# Substitutions in a minibinder against a PemK/MazF family toxin

A tyrosine, with its broad ring and hydrogen-bonding hydroxyl, sits beside a phenylalanine on one helix of the target, a type II toxin-antitoxin system PemK/MazF family toxin from Fructobacillus. The sequence used may be just one domain of that protein.

Target: MYRPRQGDIIWLDFDPALGIEIKKRRPALVVSSNKFHVITKMVLVVPITSQLRKWKSRFLLNGYQVKGQVNTNQLYSFDLSQRRPIFIQKFKKQDFYQVMDLIHGNFDDSSIHKKKPLGLFLFHLNTLPNKSGTRIIRVI

Starting binder: SDAFFIFLLQIDVTYAQAKVERNPNMGPETRRALKEFRSRVKRELGDSLPPVREALRELDELIRRVS

Here is the predicted structure of the unmutated complex.
Amino acid sequence: MYRPRQGDIIWLDFDPALGIEIKKRRPALVVSSNKFHVITKMVLVVPITSQLRKWKSRFLLNGYQVKGQVNTNQLYSFDLSQRRPIFIQKFKKQDFYQVMDLIHGNFDDSSIHKKKPLGLFLFHLNTLPNKSGTRIIRVI
Amino acid sequence: SDAFFIFLLQIDVTYAQAKVERNPNMGPETRRALKEFRSRVKRELGDSLPPVREALRELDELIRRVS
């Protein structure tokens, strides 16, 4: 069984079957570390879409077999055992760094992050979700 | 729940790894930020869960690389 690794562009089934709905297969980029895959049995991915948008959260693919944009707004945590992952190609390292900047930036207030060397960690923004009534950013 | 925080932790660690790899000479302010983040993760989640222990270990590696 193919085991997805960080930086792989893969085909996978995104949709669960709901009644008679047709399952969609889409390309996606694996962003999570290989060690976390082993420990958690989950993989974090962002889909690649052919529907182009002029949004700052989109990363346009250049020089890849797959055409389109990485959609960093849609971060998924999947158990891939039932989603038929198939390897396509490796993502370029420099592009991966830019995608990670976009993913992190989706959760950060742009007015604050420029003063900190790493910006704000998402963990800090969501500490104590149960007790404080702090609005929890729920990743669906 | 701990699953949600582990998810956020994984994103943060992956992000930090990408930043340090791209620019390992980010300086003492970056090391301090990583140490503060590590301390907060340990305080909030402890170190009993395997994915949290792995994240703490990865943060220790990043802290060494920035020095």

The binder was a helical minibinder of 67 residues. Every structure and binding change described here was computed, and none was observed in an experiment. Each trial made one substitution in the baseline, the best design up to that point. The first baseline was the starting binder, which could not be placed on the target with confidence.

## Trial 1: E21Q

E21Q replaced a glutamate in the binder's first helix with its neutral amide. Without a reliable placement, E21 had no known partners. In the E21Q variant, the predicted interaction with the target was weakened. Its position also remained uncertain, so the lost negative charge was only a possible cause.

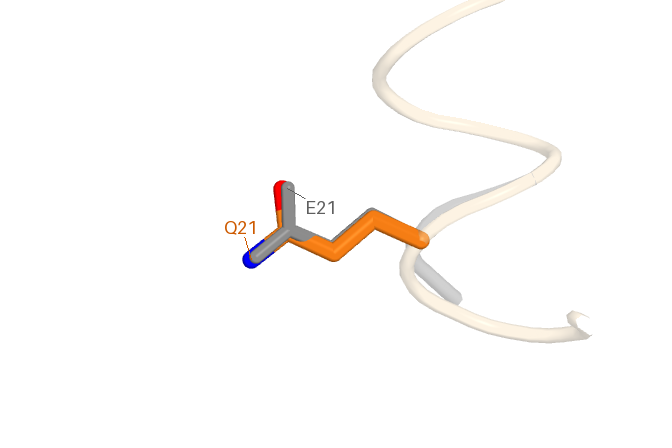
Close-up of E21Q, with the old side chain gray and the new one orange; target residues are blue in these views, but none is near enough to appear here. These views use one predicted model apiece and draw its polar contacts as dashes; only those that persist from model to model count as bonds in the text.

## Trial 2: R40Y

R40Y exchanged a flexible, positive side chain in the second helix for an aromatic one. No contacts could be assigned to R40. Predicted binding strength for the variant seemed lower than for the baseline. The tyrosine had no dependable partners either, leaving the decline unexplained.

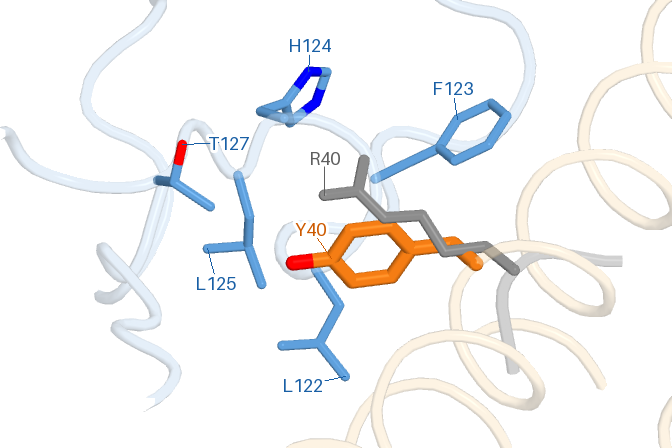
Close-up of R40Y with the target's L122, F123, H124, L125 and T127.

## Trial 3: P51G

P51G put glycine in place of a third-helix proline whose contacts were unknown. Were the binder to take on P51G, the expected result would be a loss of binding. No trustworthy complex emerged. Glycine allows the backbone unusual freedom, and it may have loosened the helix.

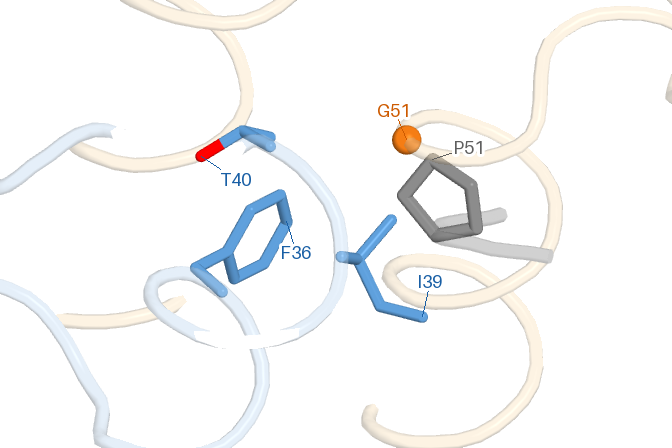
Close-up of P51G with the target's F36, I39 and T40.

## Trial 4: A18Q

A18Q gave the first helix a long polar side chain where an alanine had no established contacts. Carrying A18Q, the binder was predicted to bind about as well as the baseline. Q18 did settle against the target's Y97 and M100, but a definable contact was not enough to make an improvement, and the substitution was not kept.

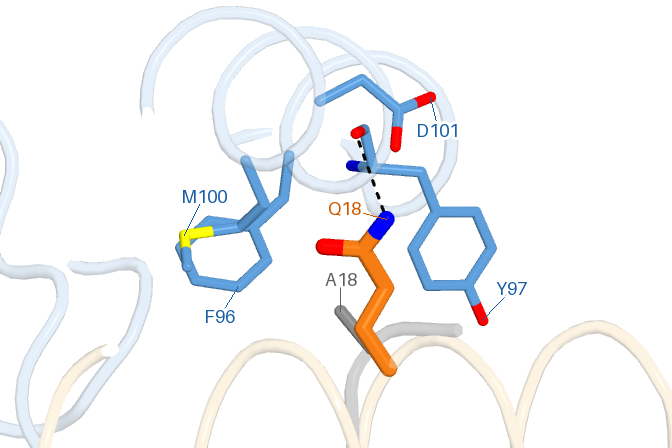
Close-up of A18Q with the target's F96, Y97, M100 and D101.

## Trial 5: A33Y

A33Y introduced a large ring into the second helix, replacing an alanine with no identifiable partners. The model indicated that A33Y weakened the interface. The variant could not be positioned reliably, so crowding by the ring was no more than a guess.

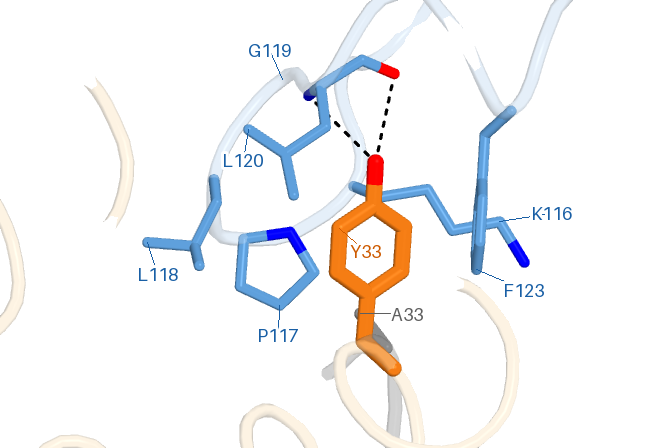
Close-up of A33Y with the target's loop from K116 to L120, and F123.

## Trial 6: E29K

E29K reversed a charge in the second helix, at a glutamate whose partners were likewise unknown. Relative to the baseline, predicted binding deteriorated. The binder's placement stayed unresolved, and no contact accounted for the change.

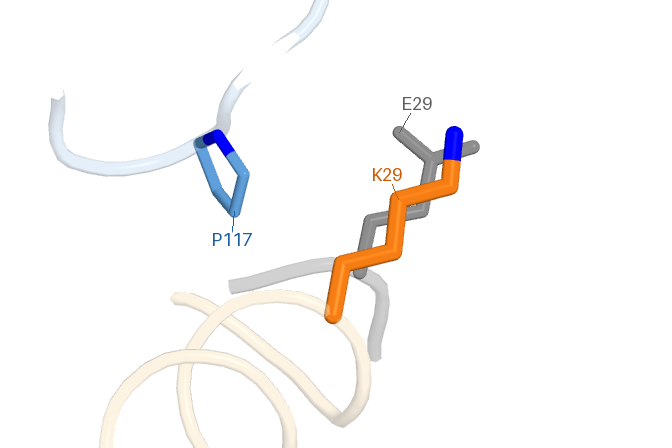
Close-up of E29K with the target's P117.

## Trial 7: Y15F

Y15F removed the hydroxyl from a first-helix tyrosine that had no assignable contacts. In this variant, the computed interaction was weakened. Since the ring was retained, the hydroxyl may have mattered, although the uncertain complex revealed no partner for it.

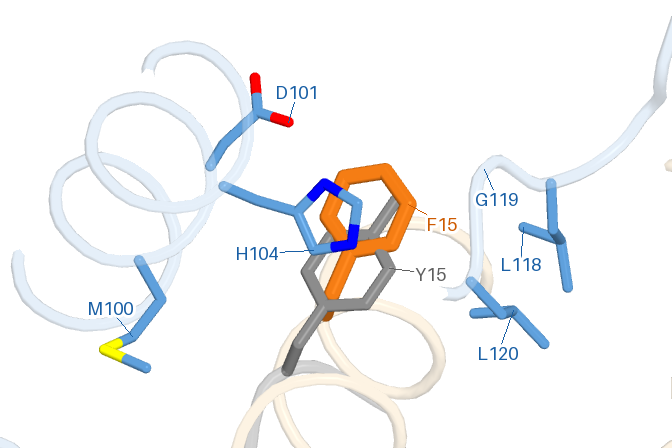
Close-up of Y15F with the target's M100, D101, H104 and L118 to L120.

## Trial 8: E21M

E21M returned to the first-helix glutamate, still without known partners, and made it hydrophobic. Modelled binding strength seemed lower than for the baseline. M21 yielded no reliable contacts. Glutamine and methionine are both uncharged and roughly glutamate's length, so their shared result suggested that the charge was useful.

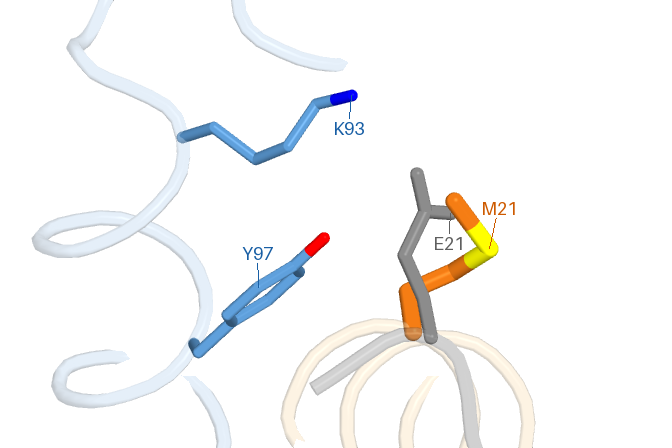
Close-up of E21M with the target's K93 and Y97.

## Trial 9: A18N

A18N placed a short amide at the first-helix alanine, which had no established contacts. Were the binder to adopt A18N, the predicted result would be a large improvement in binding. The complex became well defined, with N18 lying against the target's F96 and Y97.

Asparagine is one methylene shorter than glutamine, which had made little difference here. Plausibly it fitted beside these aromatic residues where alanine reached too little and glutamine too far. The A18N variant became the baseline.

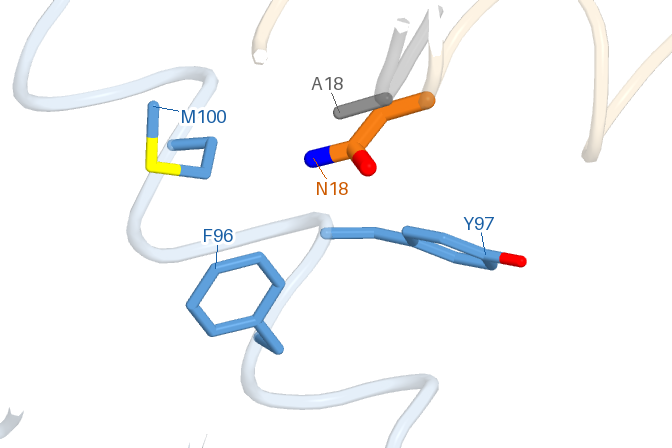
Close-up of A18N with the target's F96, Y97 and M100.

## Trial 10: E21F

E21F put an aromatic ring at position 21. In the new baseline, E21 formed a salt bridge with the target's K93 and a hydrogen bond with its Y97. Carrying E21F, the binder was predicted to be far weaker, and it could no longer be placed reliably. Phenylalanine can make neither bond. All the replacements tried here removed the carboxylate, which probably explained why they all fared worse.

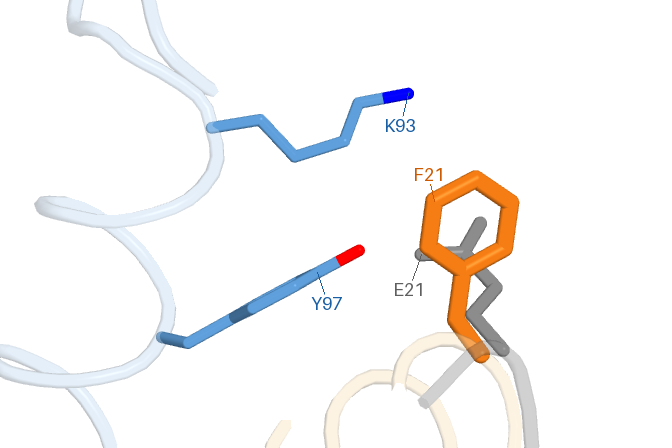
Close-up of E21F with the target's K93 and Y97.

## Trial 11: L8M

L8M swapped a branched hydrophobic side chain in the first helix for an unbranched one. L8 rested against the target's F107 and L125. The model indicated that L8M left the interface about as strong as before. M8 retained F107 but lost L125, while the binder's V41 picked up the target's F123. These shifts may have balanced out, and leucine stayed.

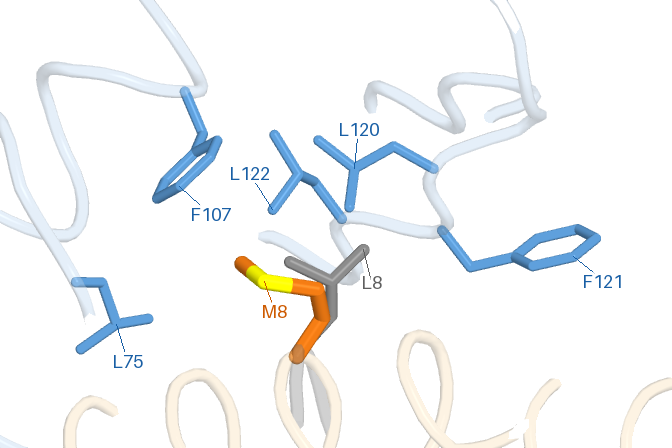
Close-up of L8M with the target's L75, F107, L120, F121 and L122.

## Trial 12: P51A

P51A replaced the third-helix proline, now seen nestled against the target's I39 and T40. Relative to the baseline, predicted binding persisted essentially unchanged. A51 only grazed those residues, suggesting that close packing there was dispensable. Alanine supports helices better than glycine, which could explain their different results, although they were tried on different baselines. Proline was retained.

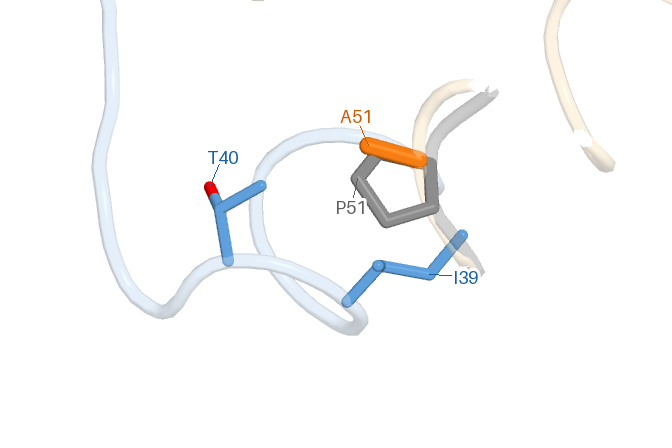
Close-up of P51A with the target's I39 and T40.

## Trial 13: R22E

R22E reversed a charge in the first helix. R22 lay along the target's Y97 and formed a salt bridge with its D101. In the R22E variant, the predicted interaction was greatly weakened. The complex lost its defined arrangement, most likely because an attraction to D101 had become a repulsion between carboxylates.

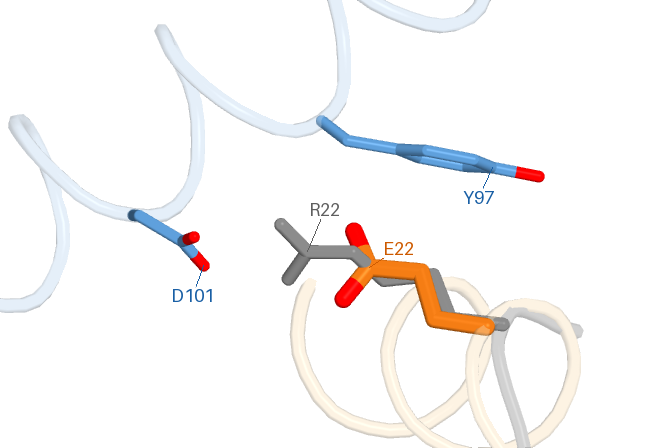
Close-up of R22E with the target's Y97 and D101.

## Trial 14: P50M

P50M put a long, flexible side chain in place of another third-helix proline, which only brushed the target's I39. Predicted binding strength seemed far lower than for the baseline. M50 actually made fuller contact with I39, so the contacts did not explain the loss. The proline may have helped shape the beginning of its helix.

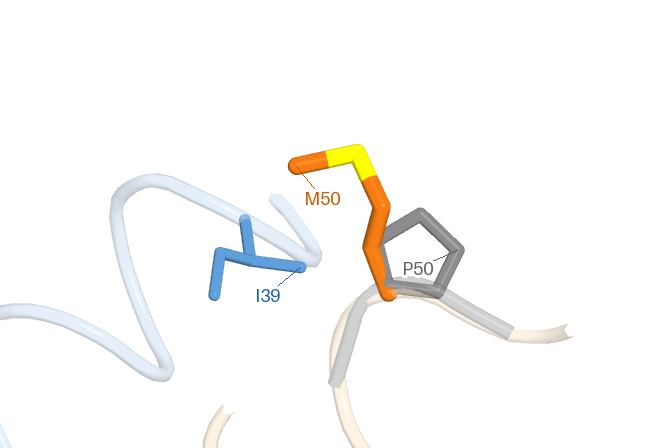
Close-up of P50M with the target's I39.

## Trial 15: Q10E

Q10E added a negative charge to the first helix with little change in shape. Q10 touched the target's S32, F36 and L44 and hydrogen-bonded to S33. Were the binder to take on Q10E, the expected result would be a clear improvement in binding.

E10 preserved those contacts and added a hydrogen bond to the backbone of S33. A carboxylate is a strong acceptor, so it probably suited a loop offering both a hydroxyl and a backbone NH. Q10E joined A18N in the baseline.

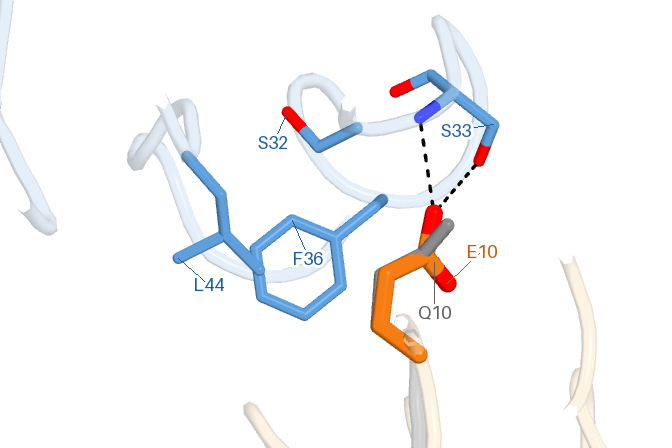
Close-up of Q10E with the target's S32, S33, F36 and L44.

## Trial 16: L45A

L45A shortened a second-helix leucine that had no consistent contact with the target. Carrying L45A, the binder was expected to bind much like the baseline. A45 also stayed out of the interface, which probably explained the tolerance. Elsewhere, the binder's E29 and F37 gained contact with the target's P117 and F121, respectively, while its L8 lost the target's L125. The substitution was not kept.

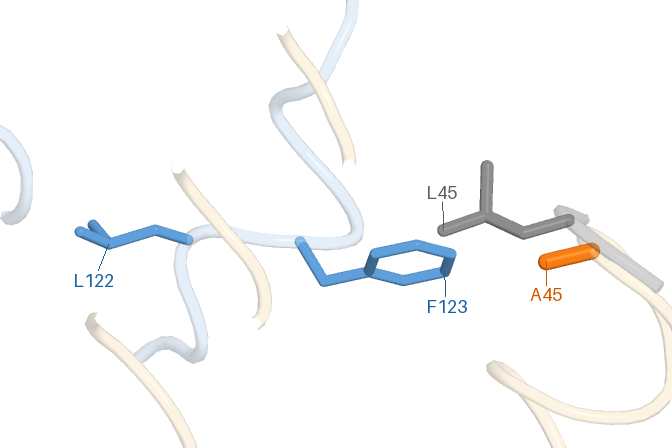
Close-up of L45A with the target's L122 and F123.

## Trial 17: F7I

F7I replaced a first-helix ring with a smaller, branched side chain. F7 touched the target's F36, L44, S77 and I137. The model indicated that F7I clearly strengthened the interface.

I7 retained only L44. Elsewhere, the binder's N18 regained contact with the target's F96, and its L8 lost the target's L125. Reduced contact at position 7 did not itself explain the gain, but the smaller residue may have let the helix seat better. F7I was carried into the baseline.

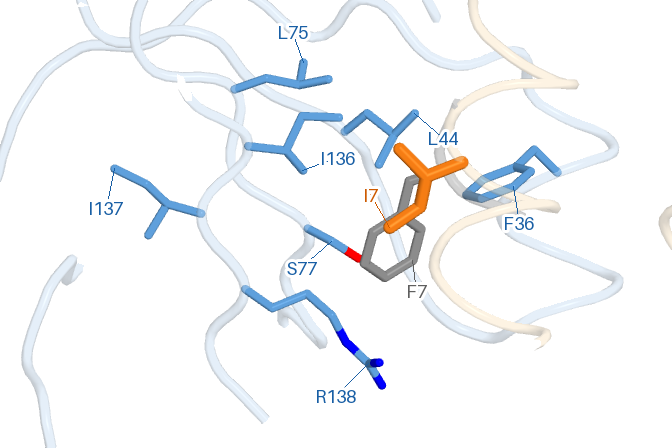
Close-up of F7I with the target's F36, L44, L75, S77 and I136 to R138.

## Trial 18: K19R

K19R exchanged one positive side chain for another in the first helix. K19 formed a salt bridge with the target's D101 and leaned on its L118. Relative to the baseline, computed binding remained about the same. R19 lost the salt bridge and only skimmed L118. Perhaps the binder's R22, which also paired with D101, made that loss tolerable. Lysine stayed.

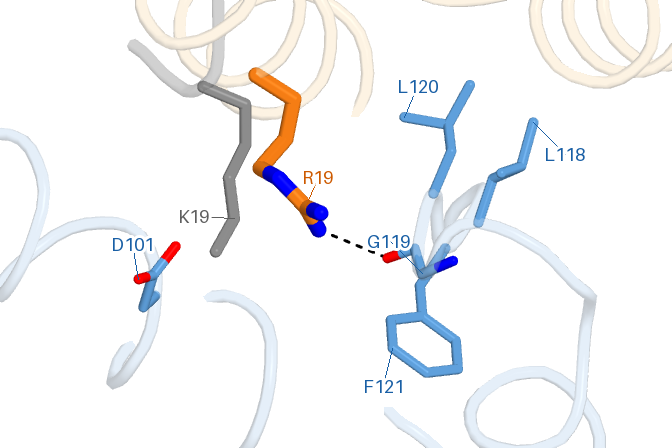
Close-up of K19R with the target's D101 and L118 to F121.

## The final design

The best design combined A18N, Q10E and F7I, all in the first helix. It was predicted to bind far better than the starting binder, with a confidently modelled interface.

Final binder: SDAFFIILLEIDVTYAQNKVERNPNMGPETRRALKEFRSRVKRELGDSLPPVREALRELDELIRRVS

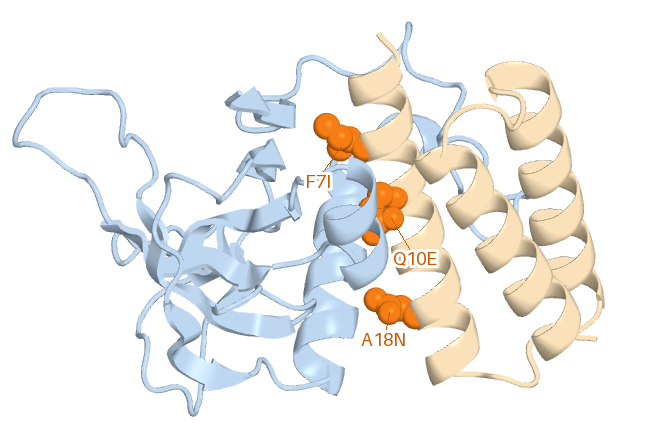
The whole final complex, with the target pale blue, the binder pale orange and the side chains that differ from the start shown as orange spheres.

## What this target wants from a binder

The predictions favored a first helix with a hydrophobic beginning and precisely placed polar residues further along. The binder's F4, F5, I6, I7, L8 and I11 covered a nonpolar surface that included the target's F36, L44, L75, M100, I103, F107, L125 and I136. Isoleucine was preferred to phenylalanine at position 7, while position 8 accepted leucine or methionine.

Among the binder's polar positions, the predictions favored glutamate at 10 for the target's S33, asparagine at 18 beside F96 and Y97, glutamate at 21 for K93 and Y97, and arginine at 22 for Y97 and D101. Tyrosine, finally modelled against the target's D101 and H104, was preferred to phenylalanine at 15. Position 19 accepted lysine or arginine.

The other helices supplied flanking contacts, mostly untested. The binder's T30, L34 and F37 met the target's L118 and L120, and its E54 formed a salt bridge with the target's K35.

The predictions argued most strongly against phenylalanine at binder position 21, a negative charge at 22 and methionine in place of P50. Other neutral replacements at 21 were also disfavored, as were E29K, A33Y, R40Y and P51G, though these were tried only while the binder's placement was uncertain. Throughout, the modelled interface rewarded suitable length, shape and charge more reliably than added contact.